# Side-chain changes in a minibinder for molybdenum cofactor guanylyltransferase

The target was molybdenum cofactor guanylyltransferase from an unclassified Arenimonas.

Target sequence: MRPCIGLILAGGRSRRMGEDKARLPLAHGNLLAWQVARLAACCDRIVVSGDYPEHVAVPDVLPGLGPLAGLHAAALRFPKAALWVLPVDMPGLRPERLQALRQQAAPAFYGDSPLPAWFPDTDVLVAAITTMLAAAPRELSIRQLHARLQSRALPALPANEQANLNTPEDWAAFSRASATP

Starting binder sequence: QRARRRALEIILRMANDENFLEYSESSGMRDFLREFLRELDEDEFEELLEMVPDNPEIREFFEEIYEEVHR

Predicted starting complex, target first:
Amino acid sequence: MRPCIGLILAGGRSRRMGEDKARLPLAHGNLLAWQVARLAACCDRIVVSGDYPEHVAVPDVLPGLGPLAGLHAAALRFPKAALWVLPVDMPGLRPERLQALRQQAAPAFYGDSPLPAWFPDTDVLVAAITTMLAAAPRELSIRQLHARLQSRALPALPANEQANLNTPEDWAAFSRASATP
Amino acid sequence: QRARRRALEIILRMANDENFLEYSESSGMRDFLREFLRELDEDEFEELLEMVPDNPEIREFFEEIYEEVHR
């Protein structure tokens, strides 16, 4: 039975905006810690992309590749495994959606959003990403990875589940909602 | 040839990562290297070995794959 790795994408884009969303405070720690704790049951091991030594962190092997860099590094670290990936700034995703992704025999995602995503074979994932980097221009995306792997698009989720925290107002709204069921 | 140069750049960056031998257990990485090394003649391969880190285990890893794909 292949172990399931859960990857939280925490670096990269959040740092480009001058703030590290992963470290945004909540009542009990920060957004990253909250994501790790609530999603722990959705996989055998949670790992985090980037420089977060308080977690099981996976630093990039090939920096400068956007979200593919973290995915590539995690897939290299955990051969003979399966992997789901979720950005840290998508707090509304219900954990059940990751459980449903794990049921797919092929790579999968929801609707027209490339994340969260499921990759049932980390060795296939390494081959695909490394080949893309060797052959293609610099601006590679998870959408292009899905196209290469012919990933399955599952039915779209309610929009609130895939919403990102992009602004201080989004953060404030999430903090209020997370304090009350 | 541009693809070959880019692949070489990727391989050298990965070979210089301190954990390179650890992730050589990835069959995906081995598959990529098999495809790349299959296209190299002996002179090109010796040039590659001069560019990778001076580490006997890394050299042996590349030699193992090269020998495998040219059997």
């Amino acid at each position: 039975m292949r172990p399931c790795i859960g990857l939280i994408l925490a670096g990269g884009r959040s740092r480009r905006m001058g703030e590290d969303k992963a470290r945004l405070p909540l009542a009990h720690g920060n957004l990253l810690a909250w994501q790790v704790a609530r999603l722990a049951a959705c996989c055998d091991r949670i790992v985090v992309s980037g420089d977060y030594p308080e977690h099981v962190a996976v630093p990039d092997v090939l920096p400068g590749l956007g979200p593919l860099a973290g995915l590539h590094a995690a897939a290299l670290r955990f051969p003979k495994a399966a992997l789901w990936v979720l950005p840290v700034d998508m707090p509304g995703l219900r954990p059940e959606r990751l459980q449903a992704l794990r049921q797919q025999a092929a790579p999968a995602f929801y609707g027209d959003s490339p994340l969260p995503a499921w990759f049932p074979d980390t060795d296939v994932l390494v081959a695909a990403i490394t080949t893309m980097l060797a052959a293609a221009p610099r601006e590679l995306s998870i959408r292009q990875l899905h196209a290469r792997l012919q990933s399955r698009a599952l039915p779209a989720l309610p929009a609130n589940e895939q919403a990102n925290l992009n602004t201080p107002e989004d953060w404030a709204a999430f903090s209020r909602a997370s304090a009350t069921p | 040839q541009r693809a070959r140069r880019r692949a070489l750049e990727i391989i050298l960056r990965m070979a210089n990562d301190e954990n390179f031998l650890e992730y050589s257990e990835s069959s995906g990485m081995r598959d990529f290297l098999r495809e790349f090394l299959r296209e190299l003649d002996e002179d090109e391969f010796e040039e590659l070995l001069e560019m990778v880190p001076d580490n006997p285990e890394i050299r042996e890893f590349f030699e193992e794959i090269y020998e495998e794909v040219h059997r």

Every structure and outcome described here came from computational prediction, not from laboratory measurement.

## Trial 1: A3I

The binder bearing A3I was predicted to outperform the starting design and became the parent sequence, the best so far and the basis for further changes. In binder helix 1, both alanine and isoleucine only grazed target A134. The larger side chain may have added a little hydrophobic cover, although no new contact accounted for the gain.

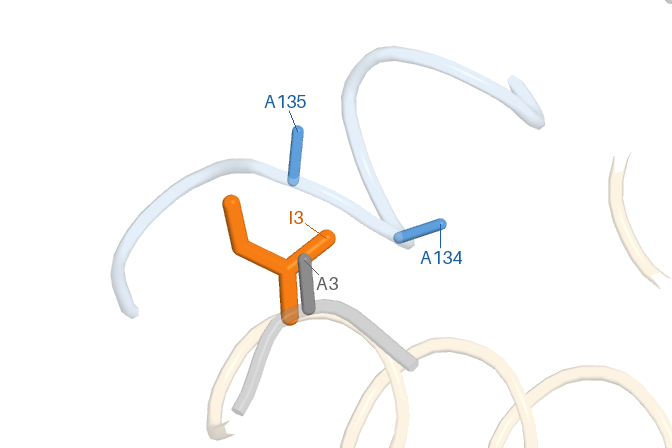
Binder change A3I near target A134 and A135, with the old side chain gray, the new one orange and target residues blue. Throughout, dashed lines are the polar contacts of just the one model drawn; the discussion ignores those that don't recur across predictions.

## Trial 2: I10L

I10L amounted to a loss for predicted binding, and I10 was kept. From helix 1, isoleucine had rested against target L62 and L133; leucine met these and A134 too. Binder M29 gained contact with target L76, but binder M14 lost its packing against target H72 and L76. The different branching may have unsettled the neighboring hydrophobic contacts.

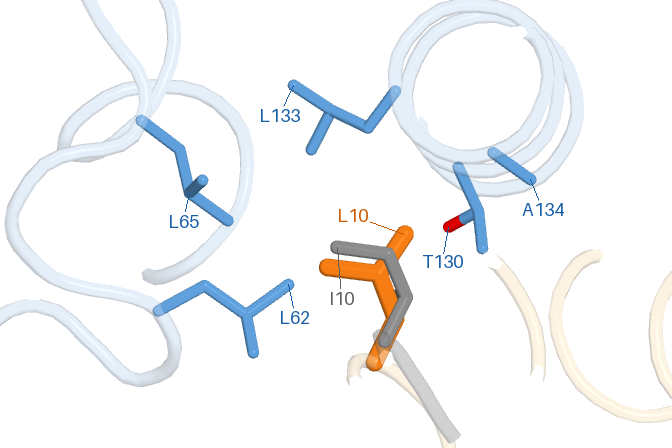
Binder change I10L among target L62, L65, T130, L133 and A134.

## Trial 3: R13M

With R13M in place, the target was engaged less well in the prediction than by the parent sequence, so R13 stayed. This helix 1 arginine had lain against target L62 and hydrogen-bonded to the backbone of target P63. Methionine preserved the packing but could not donate the bond, and binder M14 lost contact with target H72. New contacts from binder I10 to target A134 and binder E25 to target P79 apparently did not compensate.

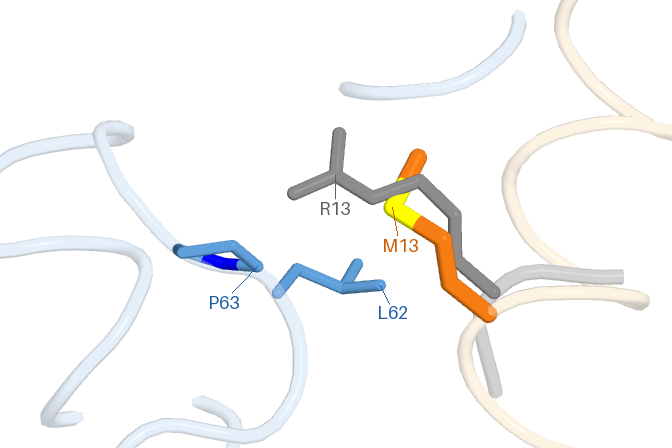
Binder change R13M beside target L62 and P63.

## Trial 4: S26A

Predicted binding worsened with S26A, and the change was dropped. The serine, in a binder loop, had lightly touched target P79, D123 and V126. Alanine brushed only P79 and D123, while binder M29 gained contact with target T130. These small shifts left the loss unexplained, though the hydroxyl may have supported the loop's shape.

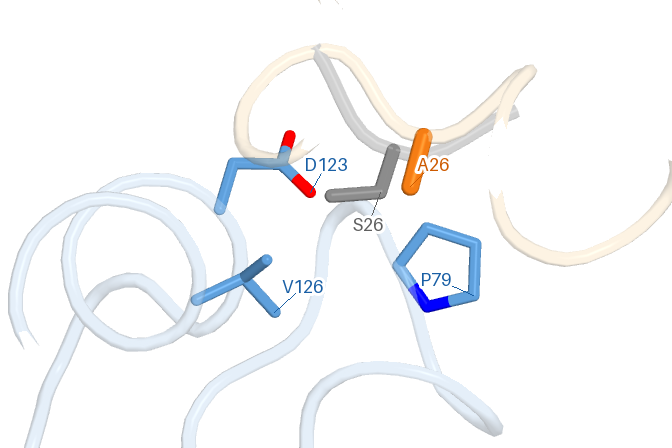
Binder change S26A near target P79, D123 and V126.

## Trial 5: G28K

In short, G28K was predicted to be far worse, and glycine was retained. G28, in binder helix 3, had skimmed target D123, V126 and A127; with lysine there, the binder could not be placed reliably. A long, charged side chain probably had no room where the helix approached the target.

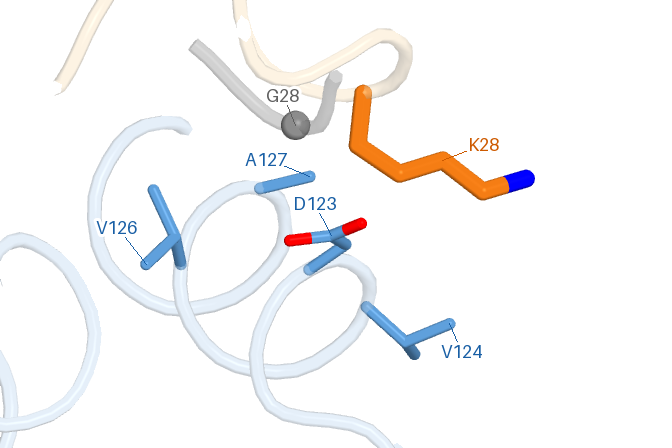
Binder change G28K with target D123, V124, V126 and A127.

## Trial 6: M29L

The binder carrying M29L surpassed the parent sequence in predicted binding, and the change was carried forward with A3I. At this helix 3 position, both residues made only glancing contact with target L76 and V126, so the contacts offered no explanation. Leucine is similarly hydrophobic but less flexible, and may have steadied the helix.

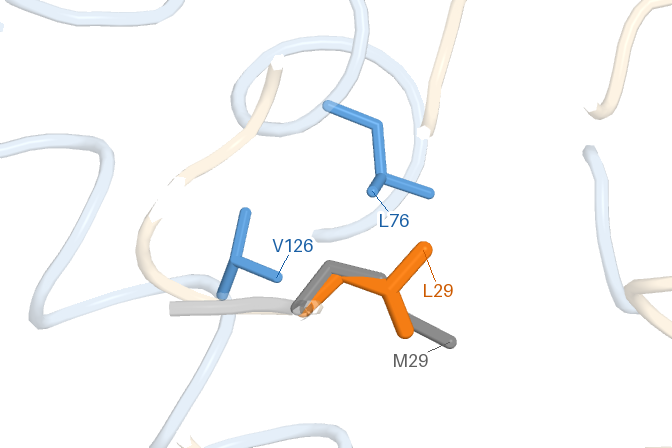
Binder change M29L near target L76 and V126.

## Trial 7: L29V

L29V represented a large loss for predicted binding, and L29 remained. Valine grazed target L76 and V126 as leucine had, but other contacts shifted. Binder R13 exchanged its hydrogen bond to target P63 for simple packing, binder M14 lost target H72, and binder D17 lost target V61, although binder I10 gained target A134. Shorter, β-branched and less suited to helices, valine may have altered how the whole binder was seated.

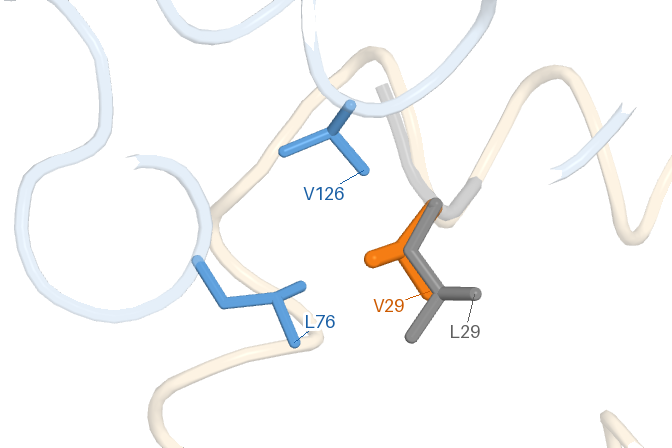
Binder change L29V near target L76 and V126.

## Trial 8: R6Y

With R6Y, modelled engagement of the target fell far below that of the parent sequence, and R6 was kept. In helix 1, arginine had leaned on target A134, and tyrosine reached P137 as well; binder I10 also gained contact with target A134. This added packing did not explain the loss. In the starting design, however, R6 had hydrogen-bonded to the backbone of target L133 and A136, suggesting a polar role that tyrosine filled poorly.

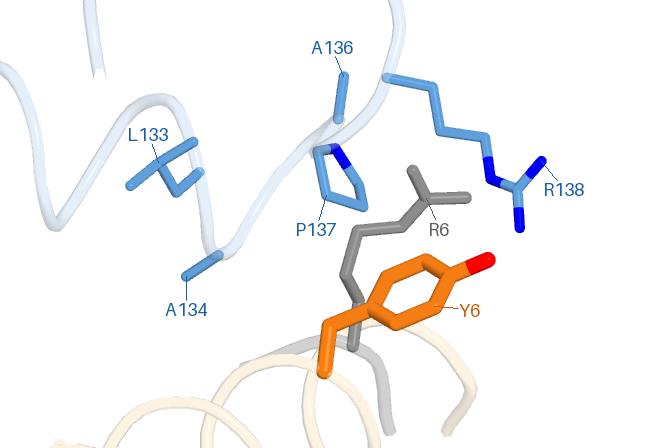
Binder change R6Y with target L133, A134, A136, P137 and R138.

## Trial 9: R13K

The computed verdict on R13K was weaker binding, and it was set aside. Lysine retained the positive charge and the contact with target L62, but lacked the hydrogen bond to the backbone of target P63. Together with R13M, this suggested that the reach and geometry of arginine's guanidinium group mattered beyond charge alone.

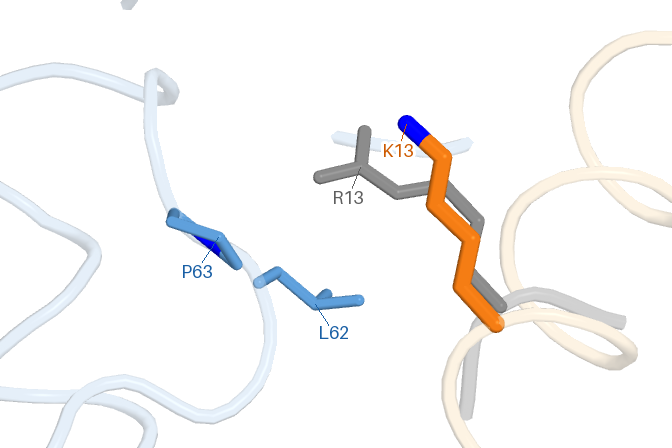
Binder change R13K beside target L62 and P63.

## Trial 10: E25Q

In a word, the predicted effect of E25Q was neutral, and the parent sequence stood. Glutamate and glutamine at this helix 2 position both scarcely reached target P79, so the negative charge seemed to contribute little.

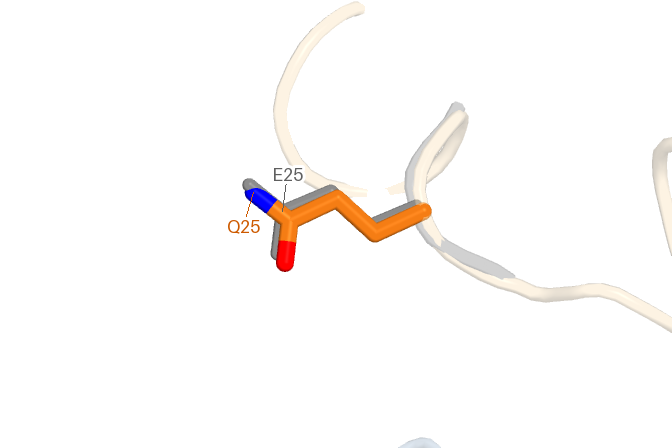
Binder change E25Q, with no target residue close enough to be drawn.

## Trial 11: S24T

The binder bearing S24T was predicted to do better than the parent sequence, and the change joined A3I and M29L. Neither serine nor threonine at this helix 2 site made a steady contact with the target. Any benefit was presumably indirect, perhaps through the added methyl group packing within the binder.

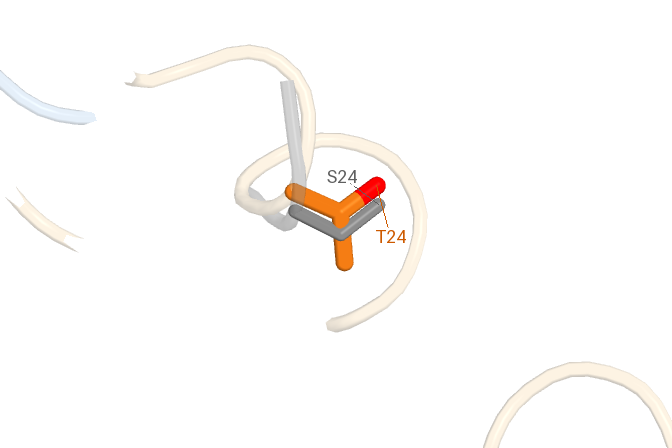
Binder change S24T, with no target residue near enough to be shown.

## Trial 12: E25Q

Tried again with T24 present, E25Q made no appreciable difference to predicted binding and was not adopted. Both side chains again just brushed target P79, consistent with a peripheral position.

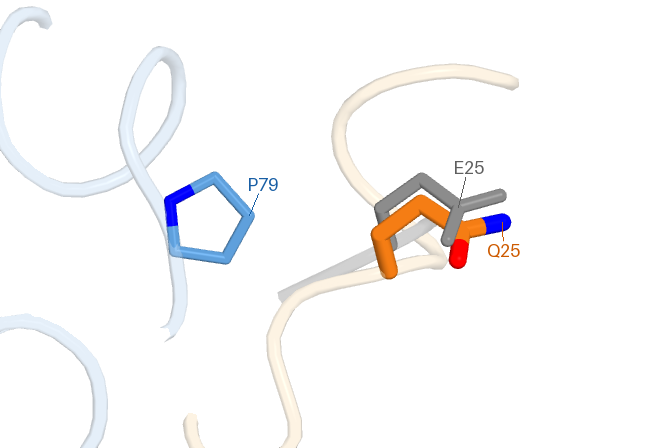
Binder change E25Q near target P79.

## Trial 13: N19L

With N19L in place, the binder was expected to engage the target far less well than the parent sequence, so N19 stayed. This loop asparagine had no lasting contact with the target, yet the leucine variant had no dependable binding arrangement. Asparagine often stabilizes turns and helix ends, and may have done so between binder helices 1 and 2.

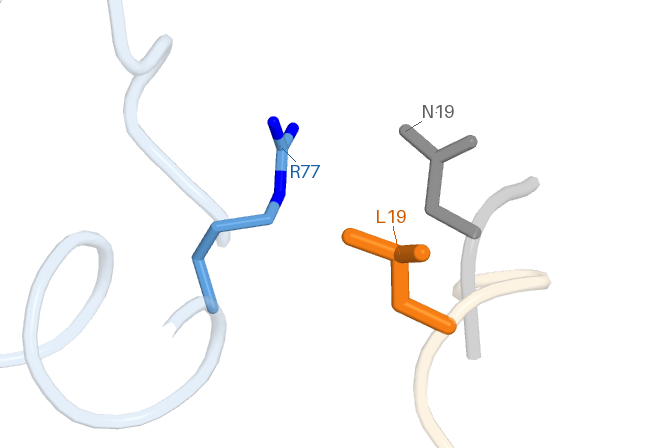
Binder change N19L with target R77.

## Trial 14: L29R

Predicted binding worsened sharply with L29R, which was discarded. Leucine had lightly touched target L76 and V126, whereas arginine left the binder's placement uncertain. A bulky charged group was probably costly to accommodate in these nonpolar surroundings.

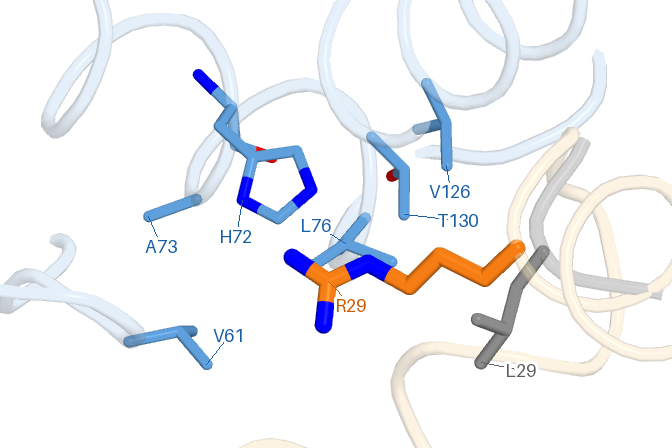
Binder change L29R, laid onto the earlier design's pose, among target V61, H72, A73, L76, V126 and T130.

## Trial 15: F32S

Put briefly, F32S was worse in the prediction, and F32 was retained. From helix 3, the phenyl ring had covered target T130, T131 and A134. Serine packed only against T130 and hydrogen-bonded to the backbone of target A127, while binder A7 formed a backbone-to-backbone hydrogen bond with target A134. The new bonds seemingly could not replace the ring's broad nonpolar surface.

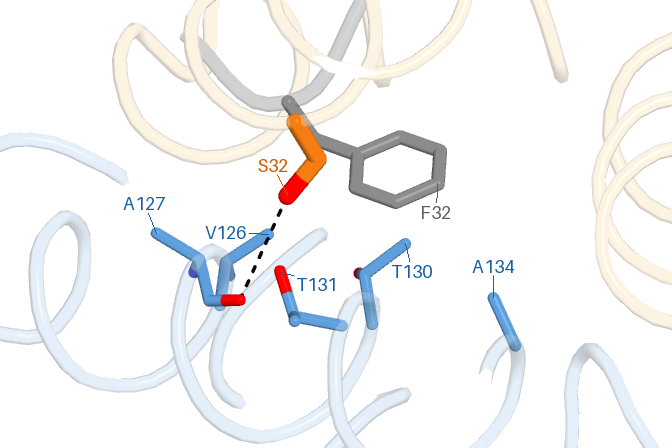
Binder change F32S with target V126, A127, T130, T131 and A134.

## Trial 16: I10D

The binder carrying I10D fell far short of the parent sequence in predicted binding and was not kept. Isoleucine had nestled against target L62 and L133; with aspartate, no trustworthy complex emerged. Burying a carboxylate between leucines would be expected to strip it of water without supplying a polar partner.

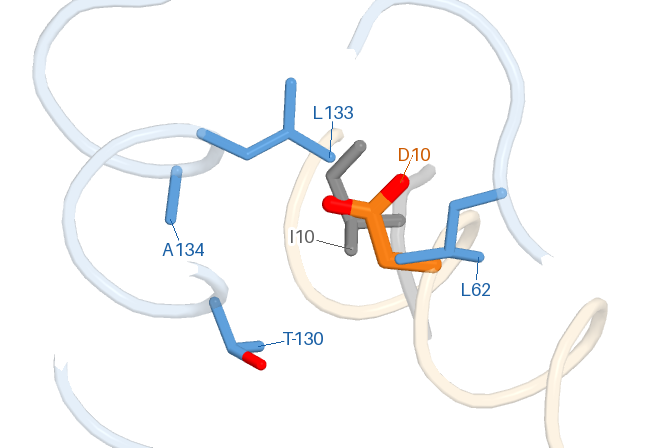
Binder change I10D among target L62, T130, L133 and A134.

## Trial 17: D17F

D17F was a large loss for computed binding, and D17 remained. The aspartate, in the loop after binder helix 1, had sat against target V61, but the phenylalanine variant found no well-defined position on the target. Despite the hydrophobic neighbor, the ring may have been too bulky, or the loop may have depended on aspartate for its shape.

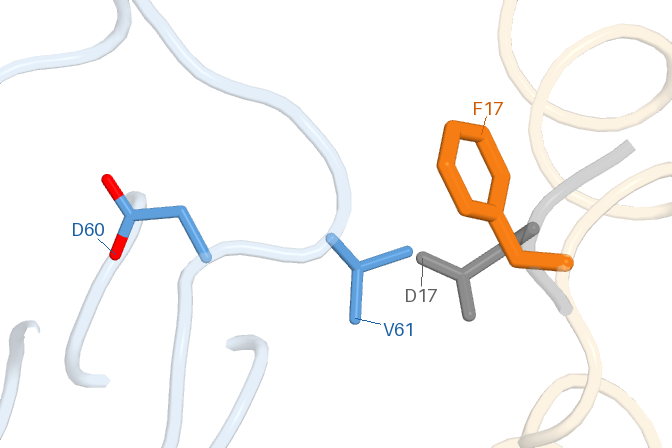
Binder change D17F, laid onto the earlier design's pose, beside target D60 and V61.

## Trial 18: Y23I

With Y23I in place, predicted engagement was far poorer than for the parent sequence, and Y23 was kept. From helix 2, tyrosine had spanned target V61 and L76. Isoleucine held on to target L76 and met R77 but lost V61, suggesting that a compact aliphatic group could not bridge the patch as the ring did.

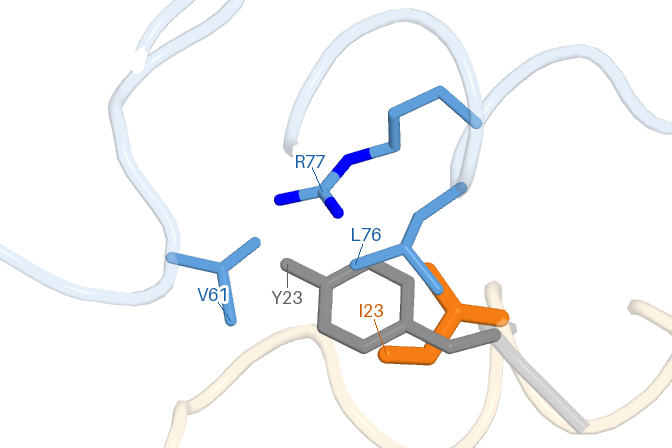
Binder change Y23I with target V61, L76 and R77.

## The final design: A3I+S24T+M29L

The best design overall carried A3I+S24T+M29L. It was predicted to bind far better than the starting design, and its interface was modelled with confidence.

Final binder sequence: QRIRRRALEIILRMANDENFLEYTESSGLRDFLREFLRELDEDEFEELLEMVPDNPEIREFFEEIYEEVHR

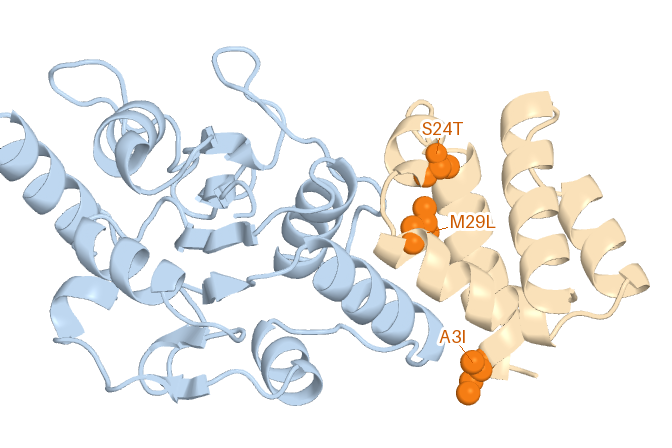
The whole final complex, with the target pale blue, the binder pale orange and the side chains changed by A3I+S24T+M29L as orange spheres.

## What this target wants from a binder

The predictions favored a hydrophobic center with closely matched shapes. Binder I10 met target L62 and L133, where even leucine did worse, and binder M14, which was never varied, met target L62, H72 and L76. Aromatic rings were preferred over the smaller replacements tried at binder Y23, across target V61 and L76, and at binder F32, across target T130, T131 and A134.

Around this center, the predictions favored arginine at binder positions 6 and 13. In the final design, R6 hydrogen-bonded to the target backbone at L133 and A136, and R13 did so at P63. Binder D17 rested against target V61, and binder S27, also never varied, hydrogen-bonded to target D123.

The predicted gains all came from positions with little or no direct contact: isoleucine at binder position 3, threonine at 24 and leucine at 29. Light contact did not make a position freely changeable, however. Binder position 25 tolerated glutamine, but N19, S26 and G28 were better left alone than given the replacements tried. The predictions argued most strongly against introducing charge at binder positions 10, 28 or 29, valine at 29, large hydrophobic residues at loop positions 17 and 19, tyrosine at 6 and isoleucine at 23.